Interviewer: The target is the glycine cleavage system H-like protein from Staphylococcus aureus.

Its sequence is: MKKLANYLWVEKVGDLYVFSMTPELQDDIGTVGYVEFVSPDEVKVDDEIVSIEASKTVIDVQTPLSGTIIERNTKAEEEPTILNSEKPEENWLFKLDDVDKEAFLALPEA

The starting minibinder is: SPAEELARAERDLAQNPVHIEKVKEKLAKGKAKLEALGGPDPKLEKRIKYLKELLVDAKARQPENERAVEEARRRQ

A model of the two together, with the target as the first chain:
Amino acid sequence: MKKLANYLWVEKVGDLYVFSMTPELQDDIGTVGYVEFVSPDEVKVDDEIVSIEASKTVIDVQTPLSGTIIERNTKAEEEPTILNSEKPEENWLFKLDDVDKEAFLALPEA
Amino acid sequence: SPAEELARAERDLAQNPVHIEKVKEKLAKGKAKLEALGGPDPKLEKRIKYLKELLVDAKARQPENERAVEEARRRQ
């Protein structure tokens, strides 16, 4: 099951929730040139997770769910353009644990 | 559709000044941080160079966005 929130795809994979770039977000911001993860591991809804500077937009991506970040796509800090990729193994941003399942189910369907 | 083209062109025109101001703000903060460090920081210097390039490109885009709105309005 895949959800759409804050311009991100949100998908439960096993016990984790994976947050990824969407084609709409990629098109709106343009070519990504700088990425910096800015949050601690414990986060609440609307906390800023990652700063993205791109050709058309500079944004701070906010999490639509509270939880504990257990993994960040830090390769994007070294190779920012992987966030423009169509490949799921490249365009993901972060993974949360300790997510309220009902909060996830309440998100809009993708 | 001509209506969708106009809506997109108007959004681009409205959003670009906001983008310019955000880039200016981040550039000013980056320069201040580099000055406060008192020595070279290659990653920060590279980010500052990128932000300068973004600013130049964004400023050049503004008259293009103005023309795109004018052209989209003519197609209505």
């Amino acid at each position: 099951m895949k959800k759409l929130a804050n311009y991100l795809w949100v998908e439960k994979v096993g016990d984790l929730y994976v947050f990824s770039m969407t084609p709409e977000l990629q098109d709106d911001i343009g070519t990504v040139g700088y990425v910096e993860f800015v949050s601690p591991d414990e986060v609440k809804v609307d906390d800023e997770i990652v700063s993205i500077e791109a050709s058309k937009t500079v944004i701070d991506v906010q999490t639509p769910l509270s939880g504990t970040i257990i993994e960040r796509n830090t390769k994007a800090e070294e190779e920012p353009t992987i966030l423009n990729s169509e490949k799921p193994e490249e365009n993901w941003l972060f993974k949360l644990d300790d997510v309220d399942k009902e909060a996830f189910l309440a998100l809009p369907e993708a | 559709s001509p209506a969708e083209e106009l809506a997109r062109a108007e959004r681009d025109l409205a959003q670009n000044p906001v983008h310019i101001e955000k880039v200016k703000e981040k550039l000013a903060k980056g320069k201040a941080k580099l000055e406060a460090l008192g020595g070279p920081d290659p990653k920060l210097e590279k980010r500052i160079k990128y932000l300068k390039e973004l600013l130049v490109d964004a400023k050049a885009r503004q008259p293009e966005n103005e023309r795109a709105v004018e052209e989209a309005r003519r197609r209505q």

Designer: All structures and binding effects discussed here are predictions, not measurements.

Interviewer: What happens on changing the binder's arginine 47 to asparagine, in helix 2?

Designer: The design ranks far better and becomes the template. Asn47 still rests against the target's Tyr34, and a hydrogen bond replaces the salt bridge to target Glu53. The binder also gains a hydrogen bond from Lys26 to target Ser51 and a salt bridge from Lys43 to target Glu77. The shorter side chain may let the surfaces fit more closely, although binder Tyr50 loses its bond to the backbone of target Gly33.

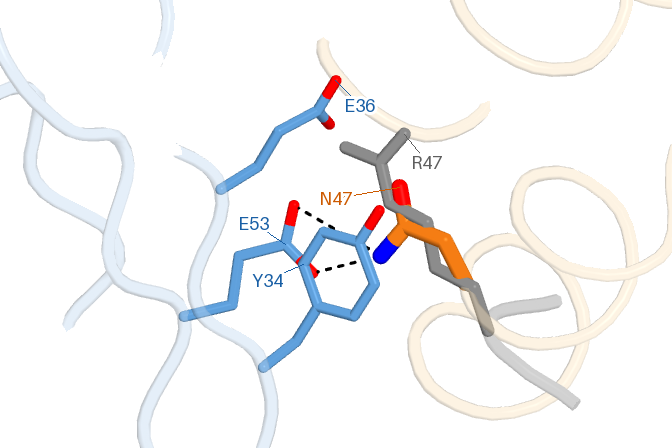
Arginine 47 (gray) to asparagine (orange), with target Tyr34, Glu36 and Glu53 (blue). Each close-up shows one of several predicted models, with close polar atoms joined by dashes; the text follows the consensus of the predictions, so the two can differ.

Interviewer: How about lysine 22 to tyrosine in helix 1, with leucine 51 to tyrosine in helix 2?

Designer: That is far inferior by the score. In the template, Lys22 lies against target Val58 and Leu51 against target Glu53. The variant cannot be placed reliably, so its contacts are unknown.

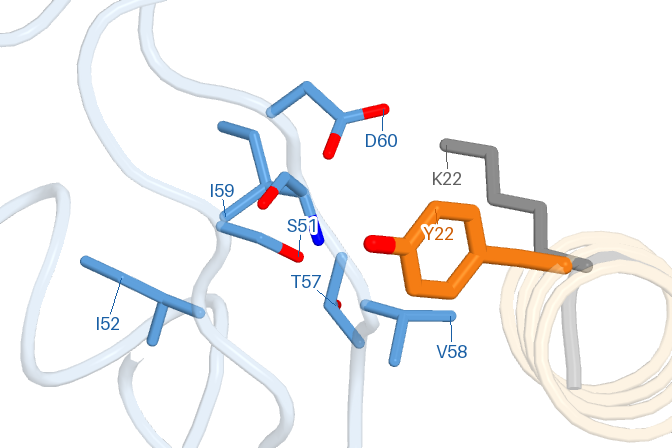
Lysine 22 to tyrosine, overlaid on the template's pose near target Thr57, Val58 and Asp60.

Interviewer: And lysine 43 to tryptophan with leucine 51 to lysine, both in helix 2?

Designer: It ranks far worse, and its docking is uncertain. Tryptophan cannot keep the salt bridge to target Glu77, and the leucine against target Glu53 is gone. Either could be responsible.

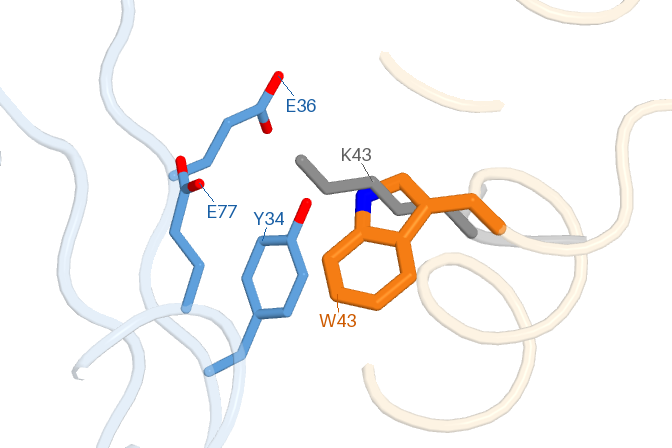
Lysine 43 to tryptophan, with target Tyr34, Glu36 and Glu77.

Interviewer: What does leucine 51 to proline do?

Designer: The modelled interaction gets much weaker, with no dependable pose. Proline lacks the backbone hydrogen that helices use for bonding, so it may distort the segment facing target Glu53.

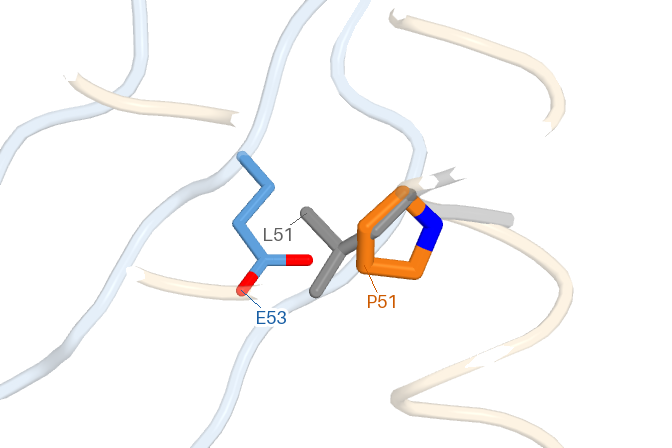
Leucine 51 to proline, overlaid on the template's pose beside target Glu53.

Interviewer: In helix 1, what about lysine 22 to valine and lysine 26 to leucine?

Designer: The pair ranks far worse and has no clear placement. The template's Lys26 touches the target's Glu53 and Val58, hydrogen-bonds to its Ser51 and pairs with its Asp60. Leucine cannot make those polar links, a plausible cause, though the valine may contribute.

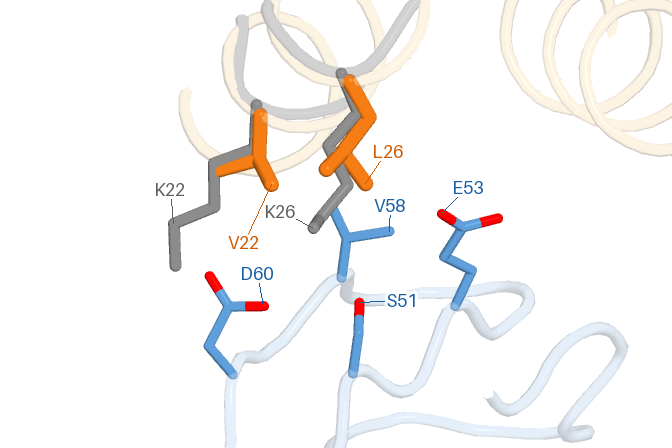
Lysine 26 to leucine and lysine 22 to valine, overlaid on the template's pose near target Ser51, Glu53, Val58 and Asp60.

Interviewer: And leucine 51 to tyrosine alone?

Designer: It is far inferior by the score, again without a trustworthy pose, so this change does damage even with binder Lys22 intact. The space beside target Glu53 may suit leucine better than a bulky ring.

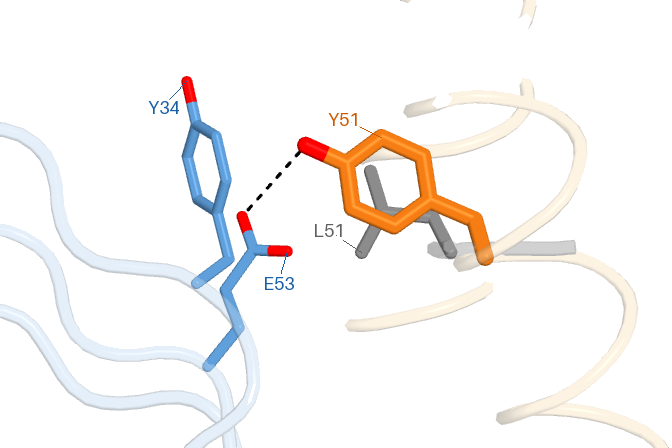
Leucine 51 to tyrosine, with target Tyr34 and Glu53.

Interviewer: Next door, how does tyrosine 50 to tryptophan fare?

Designer: It ranks far worse. Tryptophan keeps tyrosine's contacts with target Gly33, Tyr34 and Glu53, reaches target Ala54 and hydrogen-bonds to the Glu53 backbone. These contacts do not explain the drop.

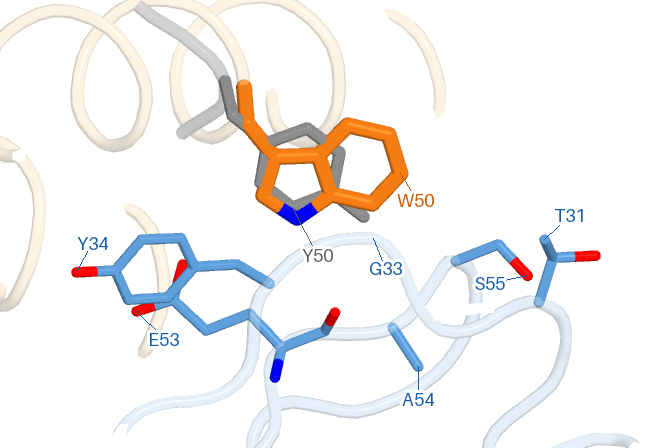
Tyrosine 50 to tryptophan, with target Gly33, Tyr34, Glu53 and Ala54.

Interviewer: What about lysine 22 to threonine?

Designer: This is superior by the score and becomes the template. Threonine lies against target Val58 as lysine did, perhaps with less flexibility to give up. The contacts alone do not explain the gain: binder His19 loses a bond to the backbone of target Lys56, and binder Lys26 loses its links to target Ser51 and Asp60.

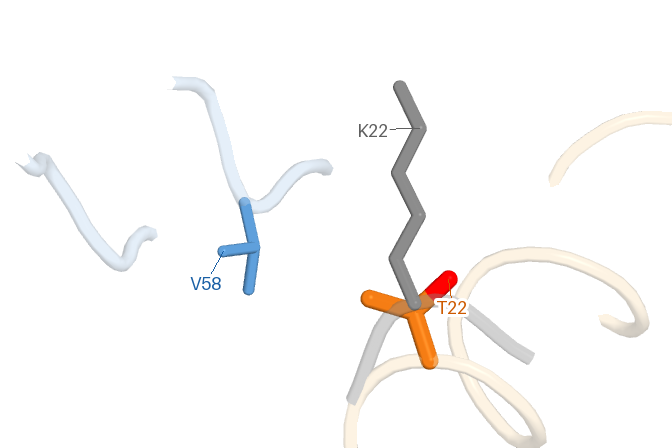
Lysine 22 to threonine, with target Val58.

Interviewer: In helix 2, what follows from leucine 51 to phenylalanine plus leucine 54 to arginine?

Designer: The modelled interaction gets much weaker, and the binder's position becomes uncertain. The leucines sit against target Glu53 and Ser55 respectively. Larger replacements may crowd that stretch, but their effects cannot be separated.

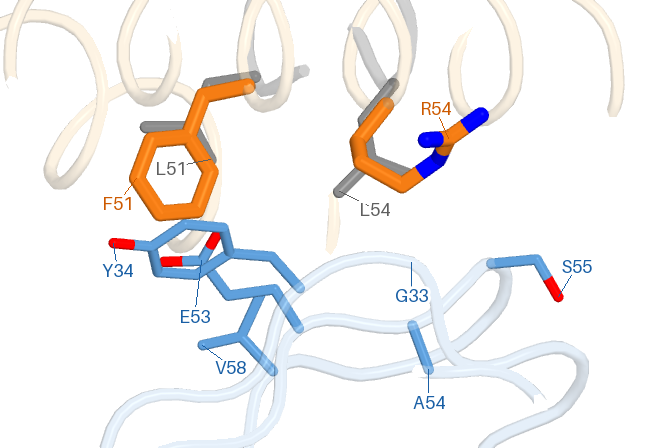
Leucine 54 to arginine and leucine 51 to phenylalanine, overlaid on the template's pose near target Tyr34, Glu53 and Ser55.

Interviewer: And asparagine 47 to glutamate, with asparagine 65 to leucine further along that helix?

Designer: That ranks far worse, with no reliable docking. Glutamate would put a negative charge beside target Glu53, asparagine's hydrogen-bond partner. Binder Asn65 has no lasting target contact, so repulsion is the likelier cause, though unproven.

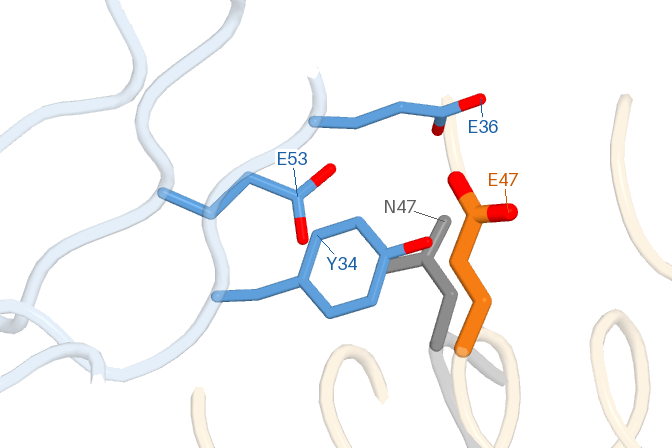
Asparagine 47 to glutamate, overlaid on the template's pose near target Tyr34, Glu36 and Glu53.

Interviewer: How about alanine 60 to valine, also in helix 2?

Designer: By the score, it is far inferior. Neither residue consistently touches the target, and binder Leu54 gains contact with target Ala54, so the interface offers no clear reason. Valine's lower preference for helices might matter.

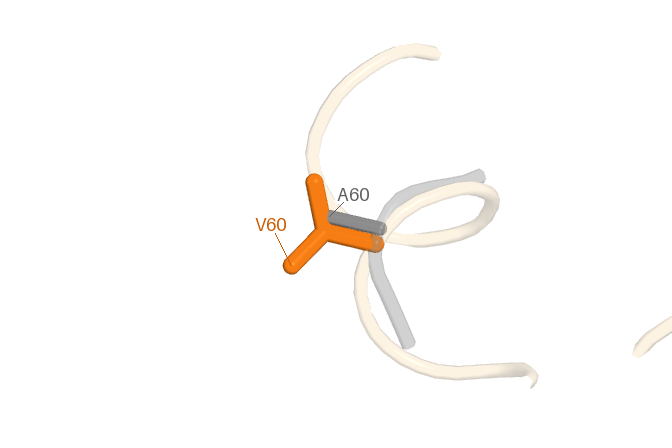
Alanine 60 to valine, with no target residue near enough to draw.

Interviewer: What of histidine 19 to glutamate in helix 1, with asparagine 47 to valine?

Designer: The design ranks far worse and cannot be positioned with confidence. The template's His19 nestles against target Ser55, Lys56 and Thr57, bonding to the Ser55 backbone. Glutamate may not reproduce that fit, and valine's side chain cannot hydrogen-bond to target Glu53. Either could matter.

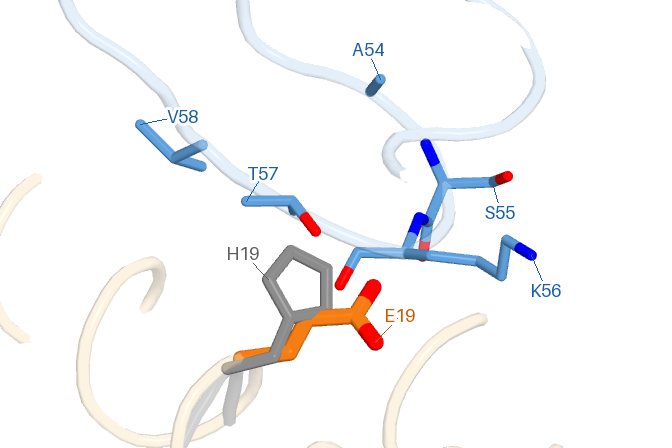
Histidine 19 to glutamate, overlaid on the template's pose near target Ser55, Lys56 and Thr57.

Interviewer: And arginine 11 to lysine in helix 1, with lysine 46 to tyrosine in helix 2?

Designer: The modelled interaction gets stronger, and both changes enter the template. Lys11 forms a salt bridge with target Asp28, where the previous template's arginine has no stable contact. Lys46 only grazes target Glu77 and Glu78, whereas Tyr46 leans on target Tyr34. Binder Lys43 also reaches that ring, and binder Asp12 pairs with target Lys56. Charge pairing and aromatic packing may both help, but neither change is isolated.

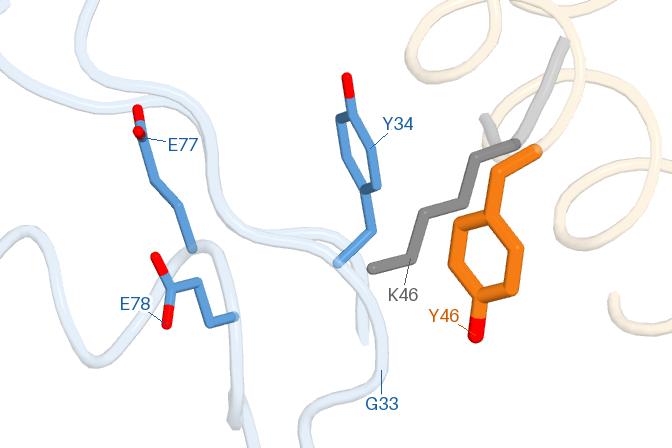
Lysine 46 to tyrosine, with target Gly33, Tyr34, Glu77 and Glu78.

Interviewer: Near the end of helix 2, what does arginine 74 to alanine do?

Designer: It ranks about the same, and the template keeps arginine. Neither side chain steadily engages the target, which probably explains the indifference.

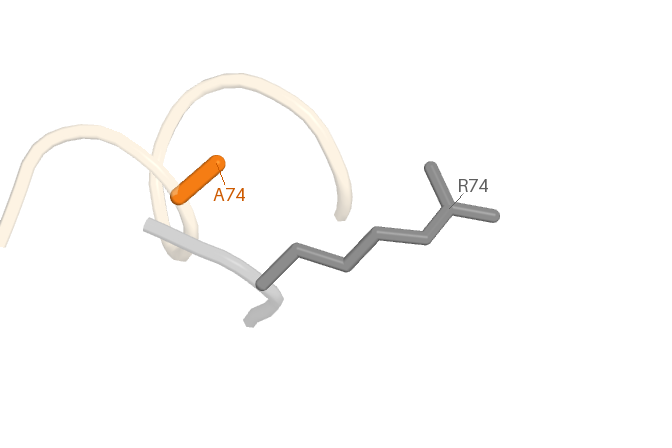
Arginine 74 to alanine, with no target residue near enough to draw.

Interviewer: How about asparagine 47 to serine?

Designer: That is far inferior by the score. Serine still touches target Tyr34 and bonds to target Glu53, but Glu53 loses its salt bridge with binder Lys26 and its backbone bond with binder Tyr50. Regained links from binder His19 to target Lys56 and from Lys26 to target Asp60 apparently do not compensate. Asparagine's length may keep its neighbours aligned.

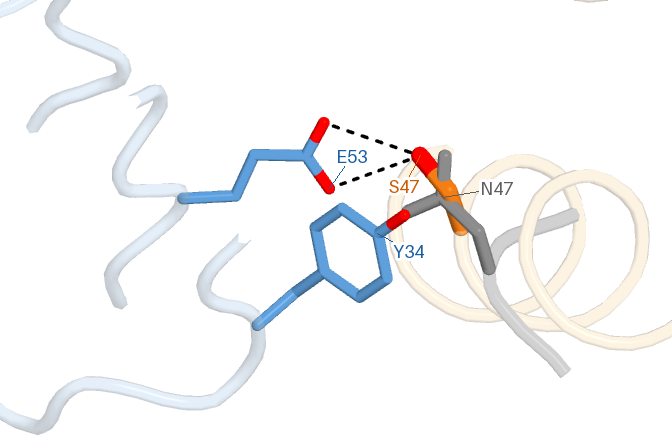
Asparagine 47 to serine, with target Tyr34 and Glu53.

Interviewer: And leucine 54 to proline?

Designer: The modelled interaction gets much weaker. The binder adopts a different pose, with proline against target Glu71 instead of leucine against target Ser55. Proline probably disturbs helix 2.

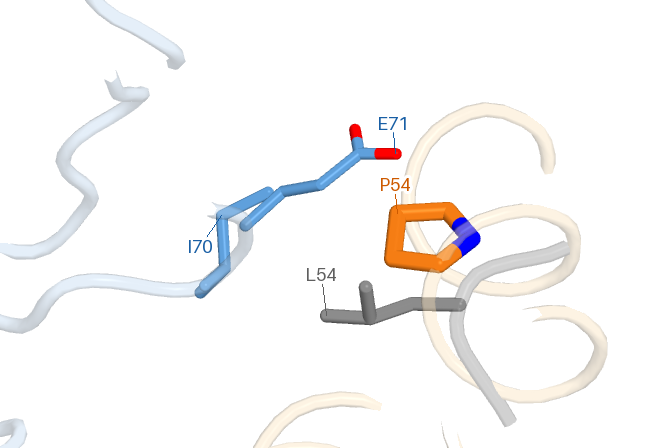
Leucine 54 to proline, with the template overlaid on the new pose near target Ile70 and Glu71.

Interviewer: Which design is best overall?

Designer: The one carrying arginine 47 to asparagine, lysine 22 to threonine, arginine 11 to lysine and lysine 46 to tyrosine. It ranks far better than the start, with a confidently predicted interface.

Its sequence is: SPAEELARAEKDLAQNPVHIETVKEKLAKGKAKLEALGGPDPKLEYNIKYLKELLVDAKARQPENERAVEEARRRQ

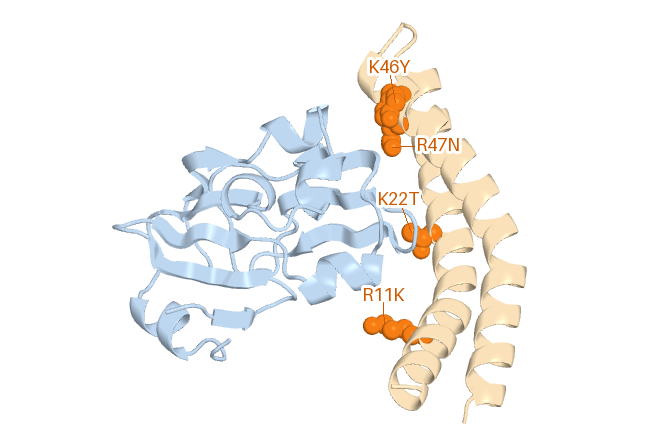
The final complex, with the target pale blue, the binder pale orange and the changed side chains as orange spheres.

Interviewer: What does this target want from a binder?

Designer: The predictions favor a close fit around the target's strand residues Tyr34 and Glu53. On binder helix 2, that means a neutral amide at 47, tyrosine rather than tryptophan at 50 and leucine at 51, probably supported by Lys43, Tyr46 and Leu54.

On helix 1, they favor compact threonine at 22 against target Val58. The best design also keeps His19 bonded to the backbone of target Ser55, as is Arg61 from helix 2, and positive Lys26 beside target Ser51 and Glu53. Its Arg8 and Lys11 complement target Asp28, while its Asp12 meets target Lys56.

The predictions disfavor proline at binder positions 51 and 54, valine at 60, rings at 51 and probably negative charge facing target Glu53. Extra contacts alone do not guarantee a stronger modelled interaction.